# Exploring a minibinder interface on a rhodanese domain-containing protein

The surface this binder covers combines hydrophobic strand residues, neighbouring helices, and loops rich in glycine, serine and basic side chains. It belongs to a rhodanese domain-containing protein from Gemmatimonadota. The 76-residue minibinder pairs its second strand with the target's backbone and rests two helices nearby.

Target sequence: MKRAGCEVLLDIREKMEPRPVGVPDDIEAAGLEYINIPVGHARGSDATLARIRETVKQLVDKKRKAFFYCSSGNRVGASLIPYLMLDQGFEQEDAVNTAMRCGMRSAELMEWALDYVKRQTAST

Starting binder: SEDEDEALVELLFRIVESAAREDENGDFEFDFNLIVVDEDGGNKIFVFKFSVNKGDFDEDEIKEALREFAKALRDA

A model of the two together, with the target as the first chain:
Amino acid sequence: MKRAGCEVLLDIREKMEPRPVGVPDDIEAAGLEYINIPVGHARGSDATLARIRETVKQLVDKKRKAFFYCSSGNRVGASLIPYLMLDQGFEQEDAVNTAMRCGMRSAELMEWALDYVKRQTAST
Amino acid sequence: SEDEDEALVELLFRIVESAAREDENGDFEFDFNLIVVDEDGGNKIFVFKFSVNKGDFDEDEIKEALREFAKALRDA
């Protein structure tokens, strides 16, 4: 059975950022799942990164195509690094390059993600 | 090239249009796309990115980029 397009919209913008009238109701009415995990423009918590990492892992494990977005890609790129490094075994350089292709340009957000990865790998 | 792709393009365009209007008064970039796409036995992250400067916002150009994205997503 063929599926059209994506099944999930993963929106990592903050709740105060404006949405079009009718969103997320219009997304769900189109048969898509809408998930919001708010990420700011500065360093956030480990819990936020852990939630995004787990969400991405679940989407991949269940083979669900997803549109993962923010505004400029800074937040998407940075928040993807933990999944790439911890769950897919990317070297740091490769994960950072992928994040930059997604639109990451913020050193602060990059350091947030890399520090999280270092803490996860040093926890014993 | 499917009617379903065009419906996705319209929805994504509304999101892009909204996000572009949320940004600063000069320059804005919008990158949507990190589609988590899994092929047999592996994990793939299909990335689609474009940027729009103020004054270059063109609905037809953006929708054409979104159609290319929808086609690539379907082929993945």

Every structure and outcome here comes from computational prediction, and none is a laboratory measurement. Each mutant is built from the best design so far and compared with it. Substitutions are always in the binder and carry forward only where stated.

## Asp31Met + Val37Thr + Asn43Gln

Problem: What does Asp31Met + Val37Thr + Asn43Gln do in the second and third strands?

Solution: Predicted binding is about the same. Met31 keeps the backbone hydrogen bond to target Ser71 and also reaches target Cys102 and Gly103. Thr37 adds a hydrogen bond to the target's Val60 backbone, while Gln43 loses the one to target Gln88. Gains and losses may cancel.

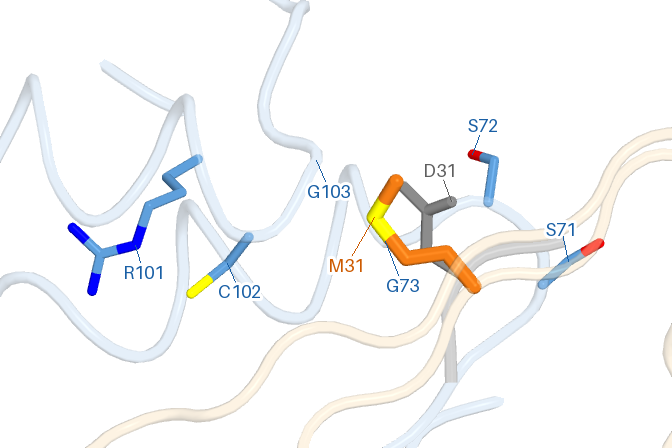
Asp31Met near target Ser71, Cys102 and Gly103, with the old side chain gray, the new one orange and target residues blue. These views use one predicted model apiece and draw its polar contacts as dashes; the description keeps to bonds found in a majority of the models.

## Glu29Pro

Problem: How does the second strand respond to Glu29Pro?

Solution: The mutant is predicted to bind worse. Glu29 forms a salt bridge with target Arg105, whereas proline has no charge and generally suits strands poorly. Either could matter, but the mutant cannot be placed reliably on the target.

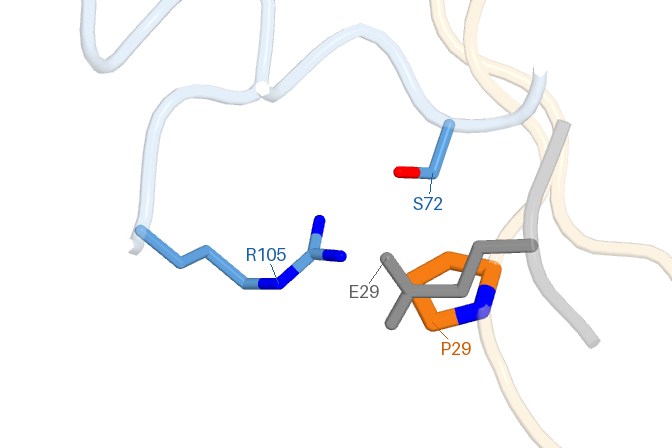
Glu29Pro beside target Ser72 and Arg105.

## Leu73Lys

Problem: What follows from Leu73Lys in the second helix?

Solution: Binding is predicted to be worse. Leu73 rests against target Gly5, Cys6 and Lys65. A positive charge probably fits poorly beside that lysine, although the new binding geometry is too uncertain to tell.

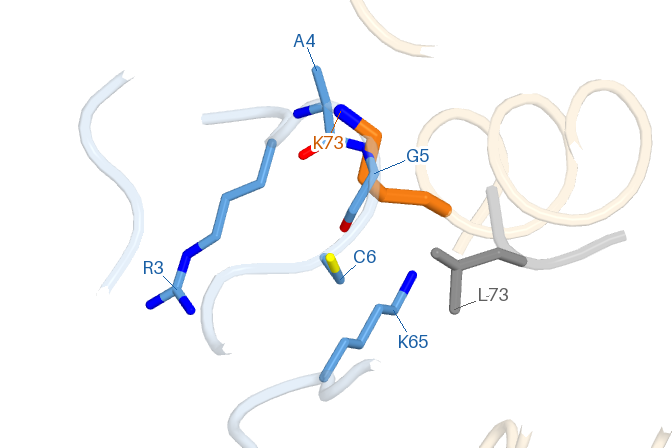
Leu73Lys, overlaid on the earlier pose, near target Gly5, Cys6 and Lys65.

## Glu4Arg

Problem: What happens when Glu4Arg reverses a charge in the first helix?

Solution: This mutant is predicted to bind better and becomes the best design so far. Glu4 touches target Ala4, while Arg4 lies against target Leu32, perhaps helped by its longer side chain. Binder Phe30 also gains contact with target Cys70.

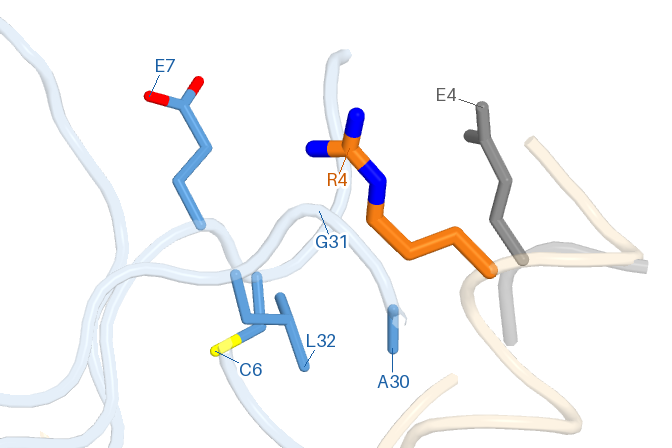
Glu4Arg near target Cys6, Glu7 and Leu32, with the old binder overlaid on the new pose.

## Asp31Arg + Val36Phe + Asn43Leu

Problem: How do the strands fare with Asp31Arg + Val36Phe + Asn43Leu?

Solution: Better binding is predicted, and all three carry forward. Arg31 keeps the pairing with target Ser71, adds a hydrogen bond to the target's Ser72 backbone and reaches its Gly103, despite the like charge of target Arg105. Phe36 touches target Lys65, as valine does. Leu43 replaces hydrogen bonds to target Tyr83 and Gln88 with packing against target Val60 and Gln88. No single substitution can take the credit.

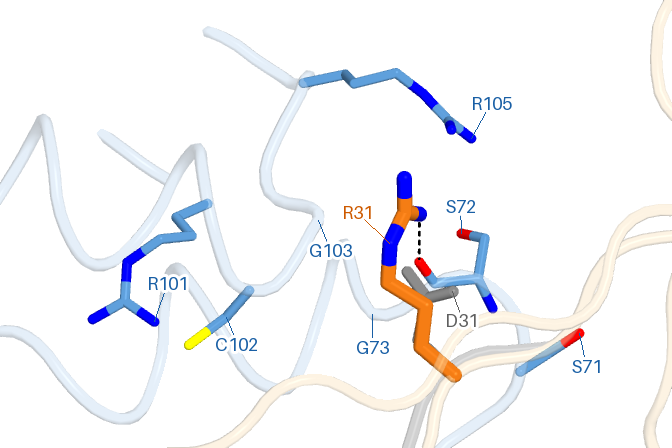
Asp31Arg among target Ser71, Ser72, Gly103 and Arg105.

## Arg21Tyr + Phe30Thr + Val37Met

Problem: What comes of Arg21Tyr + Phe30Thr + Val37Met in the first two strands?

Solution: The combination is predicted to bind worse. Thr30 trades phenylalanine's packing against target Tyr69 and Ser71 for a hydrogen bond to that serine's backbone. Met37 adds contact with target Lys63, and position 21 has no lasting partner either way. Losing the aromatic ring is a plausible cause, though it is not tested alone.

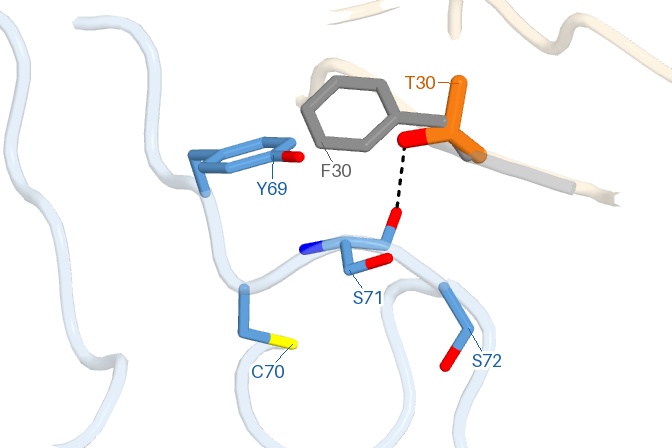
Phe30Thr beside target Tyr69 and Ser71.

## Ala19Glu

Problem: What is the effect of Ala19Glu, late in the first helix?

Solution: Predicted binding gets worse. Alanine only grazes the target, while glutamate forms a salt bridge with target Arg13 and hydrogen bonds with target Tyr69 and Ser71. However, the binder shifts, its Arg14 loses contacts with target Pro20 and Val21, and its Glu29 parts from target Arg105. The new bonds may cost more than they return.

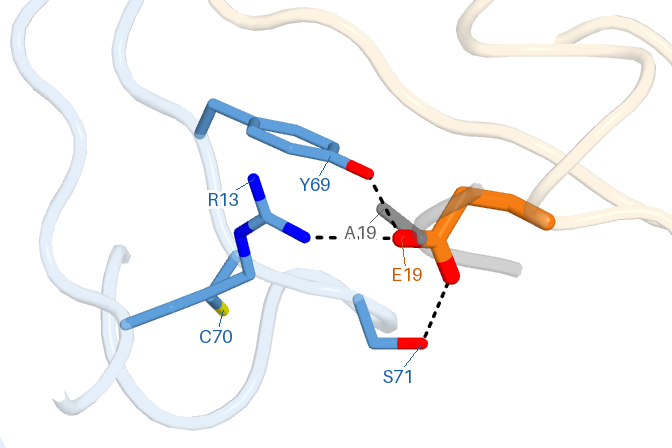
Ala19Glu with target Arg13, Tyr69 and Ser71.

## Arg74Ala

Problem: Does Arg74Ala in the second helix make a difference?

Solution: It is predicted to bind worse. Arg74 has no stable target partner, and alanine only brushes target Ala4. Elsewhere, binder Leu34 gains target Phe67 and binder Val47 loses target Cys102. These contacts do not clearly explain the result.

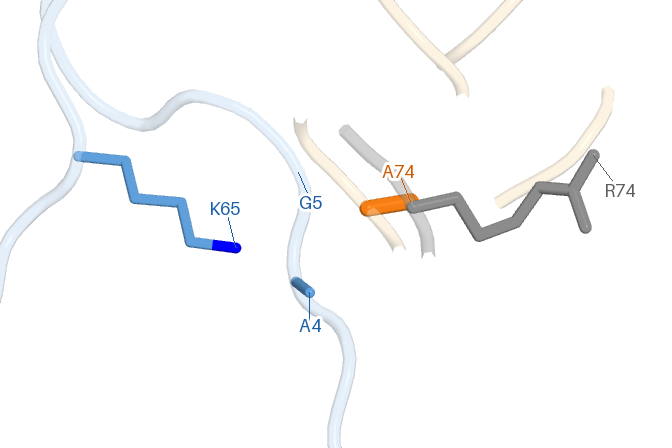
Arg74Ala near target Ala4, Gly5 and Lys65.

## Leu8Asn

Problem: How does the polar substitution Leu8Asn fare in the first helix?

Solution: The prediction is for worse binding. Leu8 sits against target Phe67, while asparagine finds no consistent partner. Binder Asn33 gains a hydrogen bond to the target's Cys102 backbone as binder Val47 leaves that residue. In this particular design, the lost packing may go uncompensated.

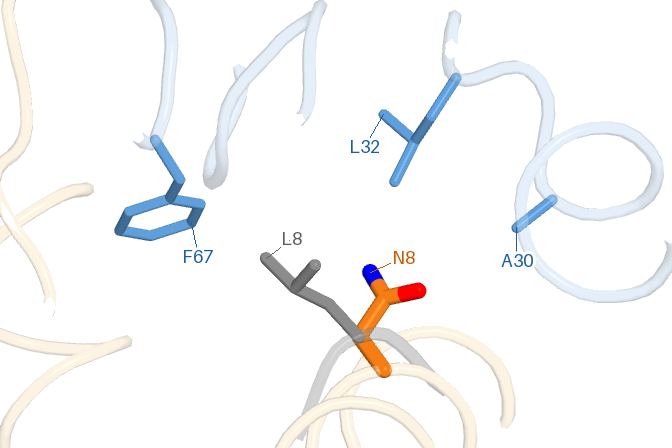
Leu8Asn near target Ala30, Leu32 and Phe67.

## Glu22Ser

Problem: What does Glu22Ser do in the first strand?

Solution: This mutant is predicted to bind worse. Neither side chain holds a target contact, so there is no direct explanation. The effect may be indirect, since binder Glu29 loses its salt bridge with target Arg105.

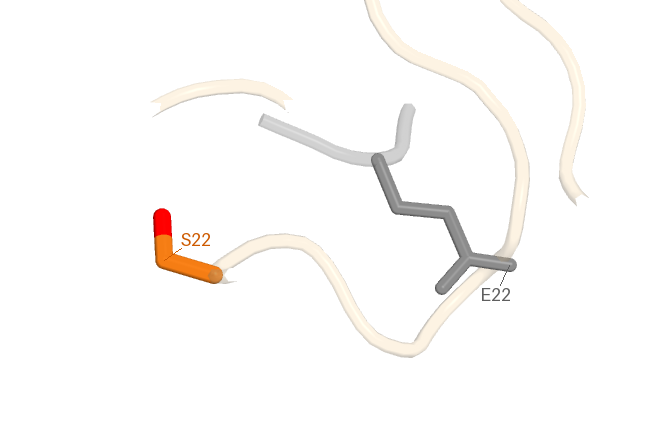
Glu22Ser, with the old binder overlaid on the new pose and no target residue close enough to draw.

## Arg14Tyr

Problem: What happens with Arg14Tyr in the first helix?

Solution: Far worse binding is predicted. Arg14 lies against target Pro20, donates a hydrogen bond to the target's Val21 backbone and forms a salt bridge with target Asp26. Tyrosine keeps only the proline contact, suggesting that arginine's charged, hydrogen-bonding tip is what matters.

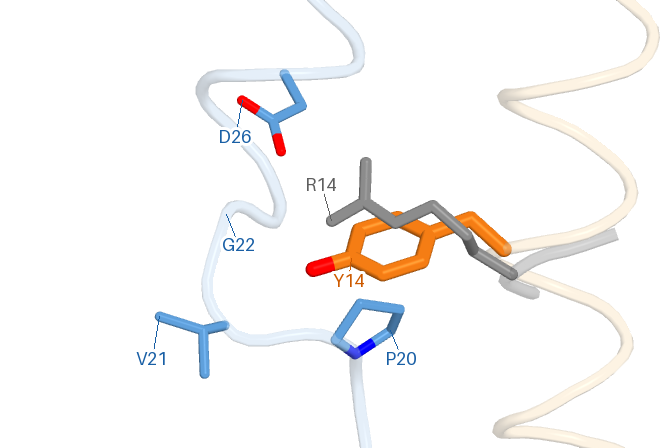
Arg14Tyr beside target Pro20, Val21 and Asp26.

## Arg31Asp + Ile35Met + Ala76Arg

Problem: How does Arg31Asp + Ile35Met + Ala76Arg, in the second strand and at the chain's end, compare?

Solution: It is predicted to bind worse. Asp31 stays paired with target Ser71 but loses the hydrogen bond to target Ser72 and the contact with target Gly103. Met35 exchanges target Leu80 for Val56, and position 76 stays peripheral. The losses at 31 may contribute, but they are not isolated.

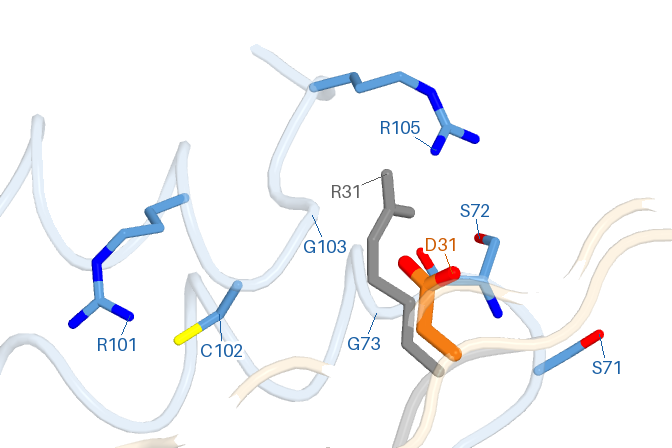
Arg31Asp among target Ser71, Ser72, Gly103 and Arg105.

## Leu34Ala

Problem: What results when Leu34Ala shortens a side chain in the second strand?

Solution: The mutant is predicted to bind better and is now the best design so far. Both side chains merely skim the target. Elsewhere, binder Leu8 gains target Cys6 and binder Asn33 bonds to the target's Cys102 backbone. Binder Ile35 gains target Val60 while losing target Ala66 and Phe68, and the salt bridge to target Arg105 disappears. A smaller residue may let the interface settle differently.

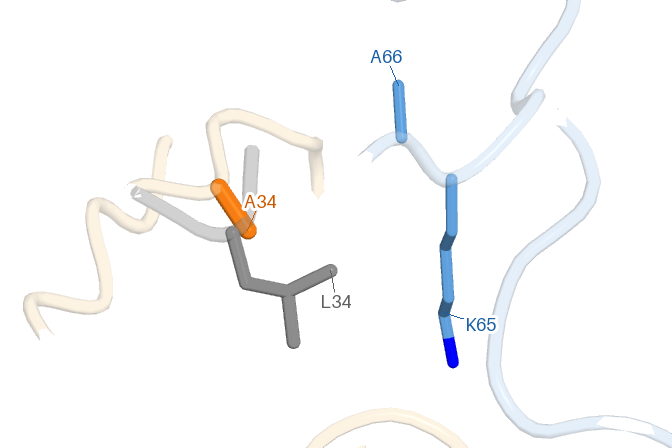
Leu34Ala beside target Lys65 and Ala66.

## Ala19Glu + Asn33His + Ala34Met

Problem: What does Ala19Glu + Asn33His + Ala34Met do across the first helix and second strand?

Solution: Predicted binding is far worse. Glu19 again bridges to target Arg13, His33 adds contacts with target Phe68, and Met34 presses against target Cys6, Lys65 and Ala66. Meanwhile, the first helix loses packing against target Cys6, Pro20 and Asp26. The larger side chains may together disturb the fit.

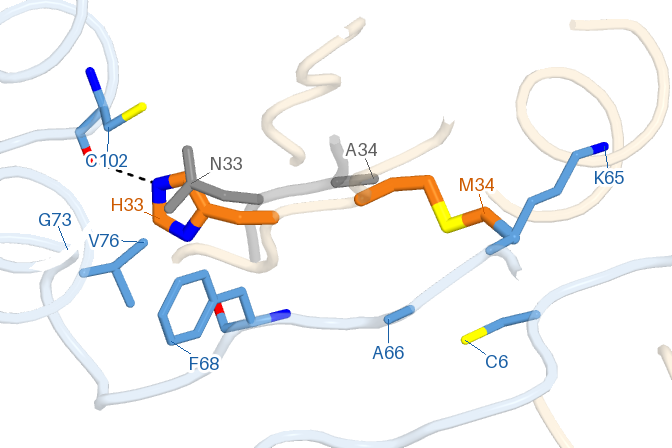
Asn33His + Ala34Met near target Cys6, Lys65, Phe68 and Cys102.

## Ser18Asp

Problem: How does the first helix respond to Ser18Asp?

Solution: The design is predicted to bind worse. Asp18 keeps serine's contact with target Pro20 and adds a salt bridge with target Arg19. However, binder Arg14 loses its hydrogen bond to target Val21, and other helix contacts slip, which may outweigh the new charge pair.

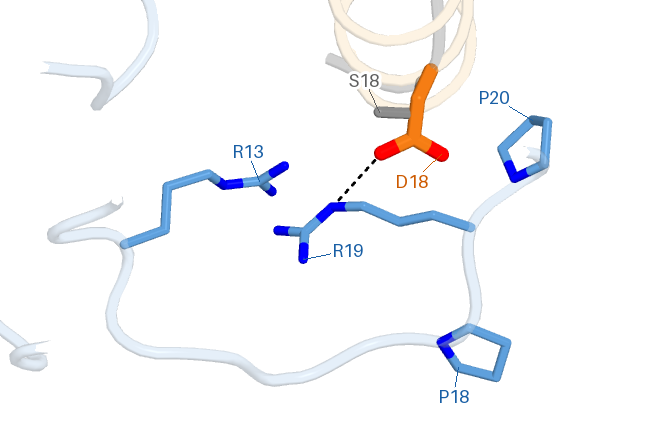
Ser18Asp beside target Arg19 and Pro20.

## Arg4Tyr + Ala19Gln + Asn33Leu

Problem: What follows from Arg4Tyr + Ala19Gln + Asn33Leu in the first helix and second strand?

Solution: Worse binding is predicted. Tyr4 engages target Cys6 and Leu32, and Gln19 meets target Ser71, replacing glancing contacts. Leu33 stays paired with target Phe68, but its side chain cannot hydrogen-bond to the target's Cys102 backbone. That loss is one possible cause among several.

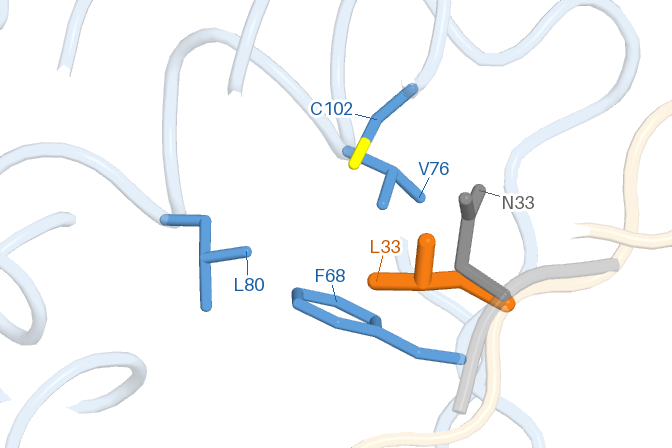
Asn33Leu among target Phe68, Val76 and Cys102.

## Leu8Asn

Problem: What does Leu8Asn do in the first helix now that the binder carries Ala34?

Solution: Here it is predicted to bind better, and it is kept. Position 8 leaves target Cys6 and Phe67 for target Ala4. Along the helix, binder Ile15, Ser18 and Ala19 gain target Ile27, Arg19 and Arg13, respectively. Only Leu34Ala distinguishes this mutant from the earlier Leu8Asn, so the smaller residue at 34 may allow the helix to reseat.

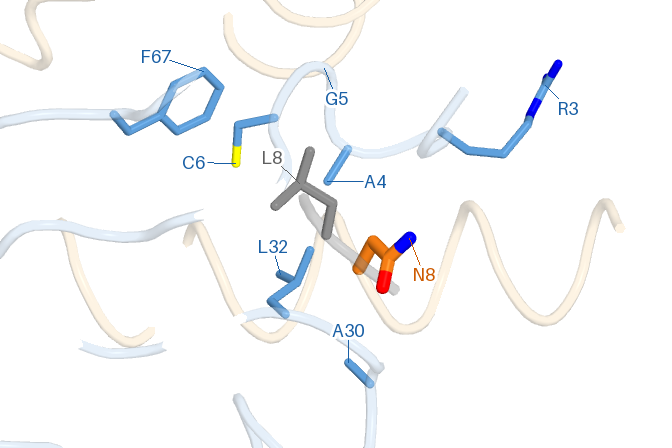
Leu8Asn near target Ala4, Cys6 and Phe67.

## Glu4Arg + Leu8Asn + Asp31Arg + Leu34Ala + Val36Phe + Asn43Leu

The best design overall carries these six substitutions and is predicted to bind far better than the start, with a confidently modelled interface.

Final binder: SEDRDEANVELLFRIVESAAREDENGDFEFRFNAIFVDEDGGLKIFVFKFSVNKGDFDEDEIKEALREFAKALRDA

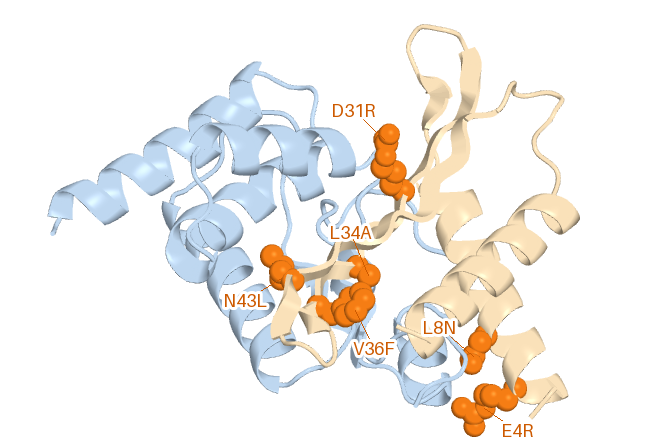
The final complex, with the target pale blue, the binder pale orange and side chains that differ from the start as orange spheres.

## What this target wants from a binder

The predictions favor a strand that pairs with target Ser71 and Phe68 through binder positions 31 and 33. Arginine and asparagine there add hydrogen bonds to the target backbone, though neither is tested alone. Hydrophobic binder residues Leu12, Ile15, Phe30, Phe32, Phe69 and Leu73 cover target Phe67 and Tyr69.

Around this core, the clearest preference is for binder Arg14, facing target Asp26 and the Val21 backbone. The predictions also favor binder Glu29 opposite target Arg105, arginine over glutamate at binder position 4, and keeping binder Glu22 and Arg74 for less clear reasons. Alanine is preferred at binder positions 19 and 34, and asparagine at 8 helps only in the design with Ala34.

In the binder, the predictions argue against tyrosine at 14, proline at 29, lysine at 73 and acidic residues at 18 or 19, where new salt bridges come at the expense of existing contacts.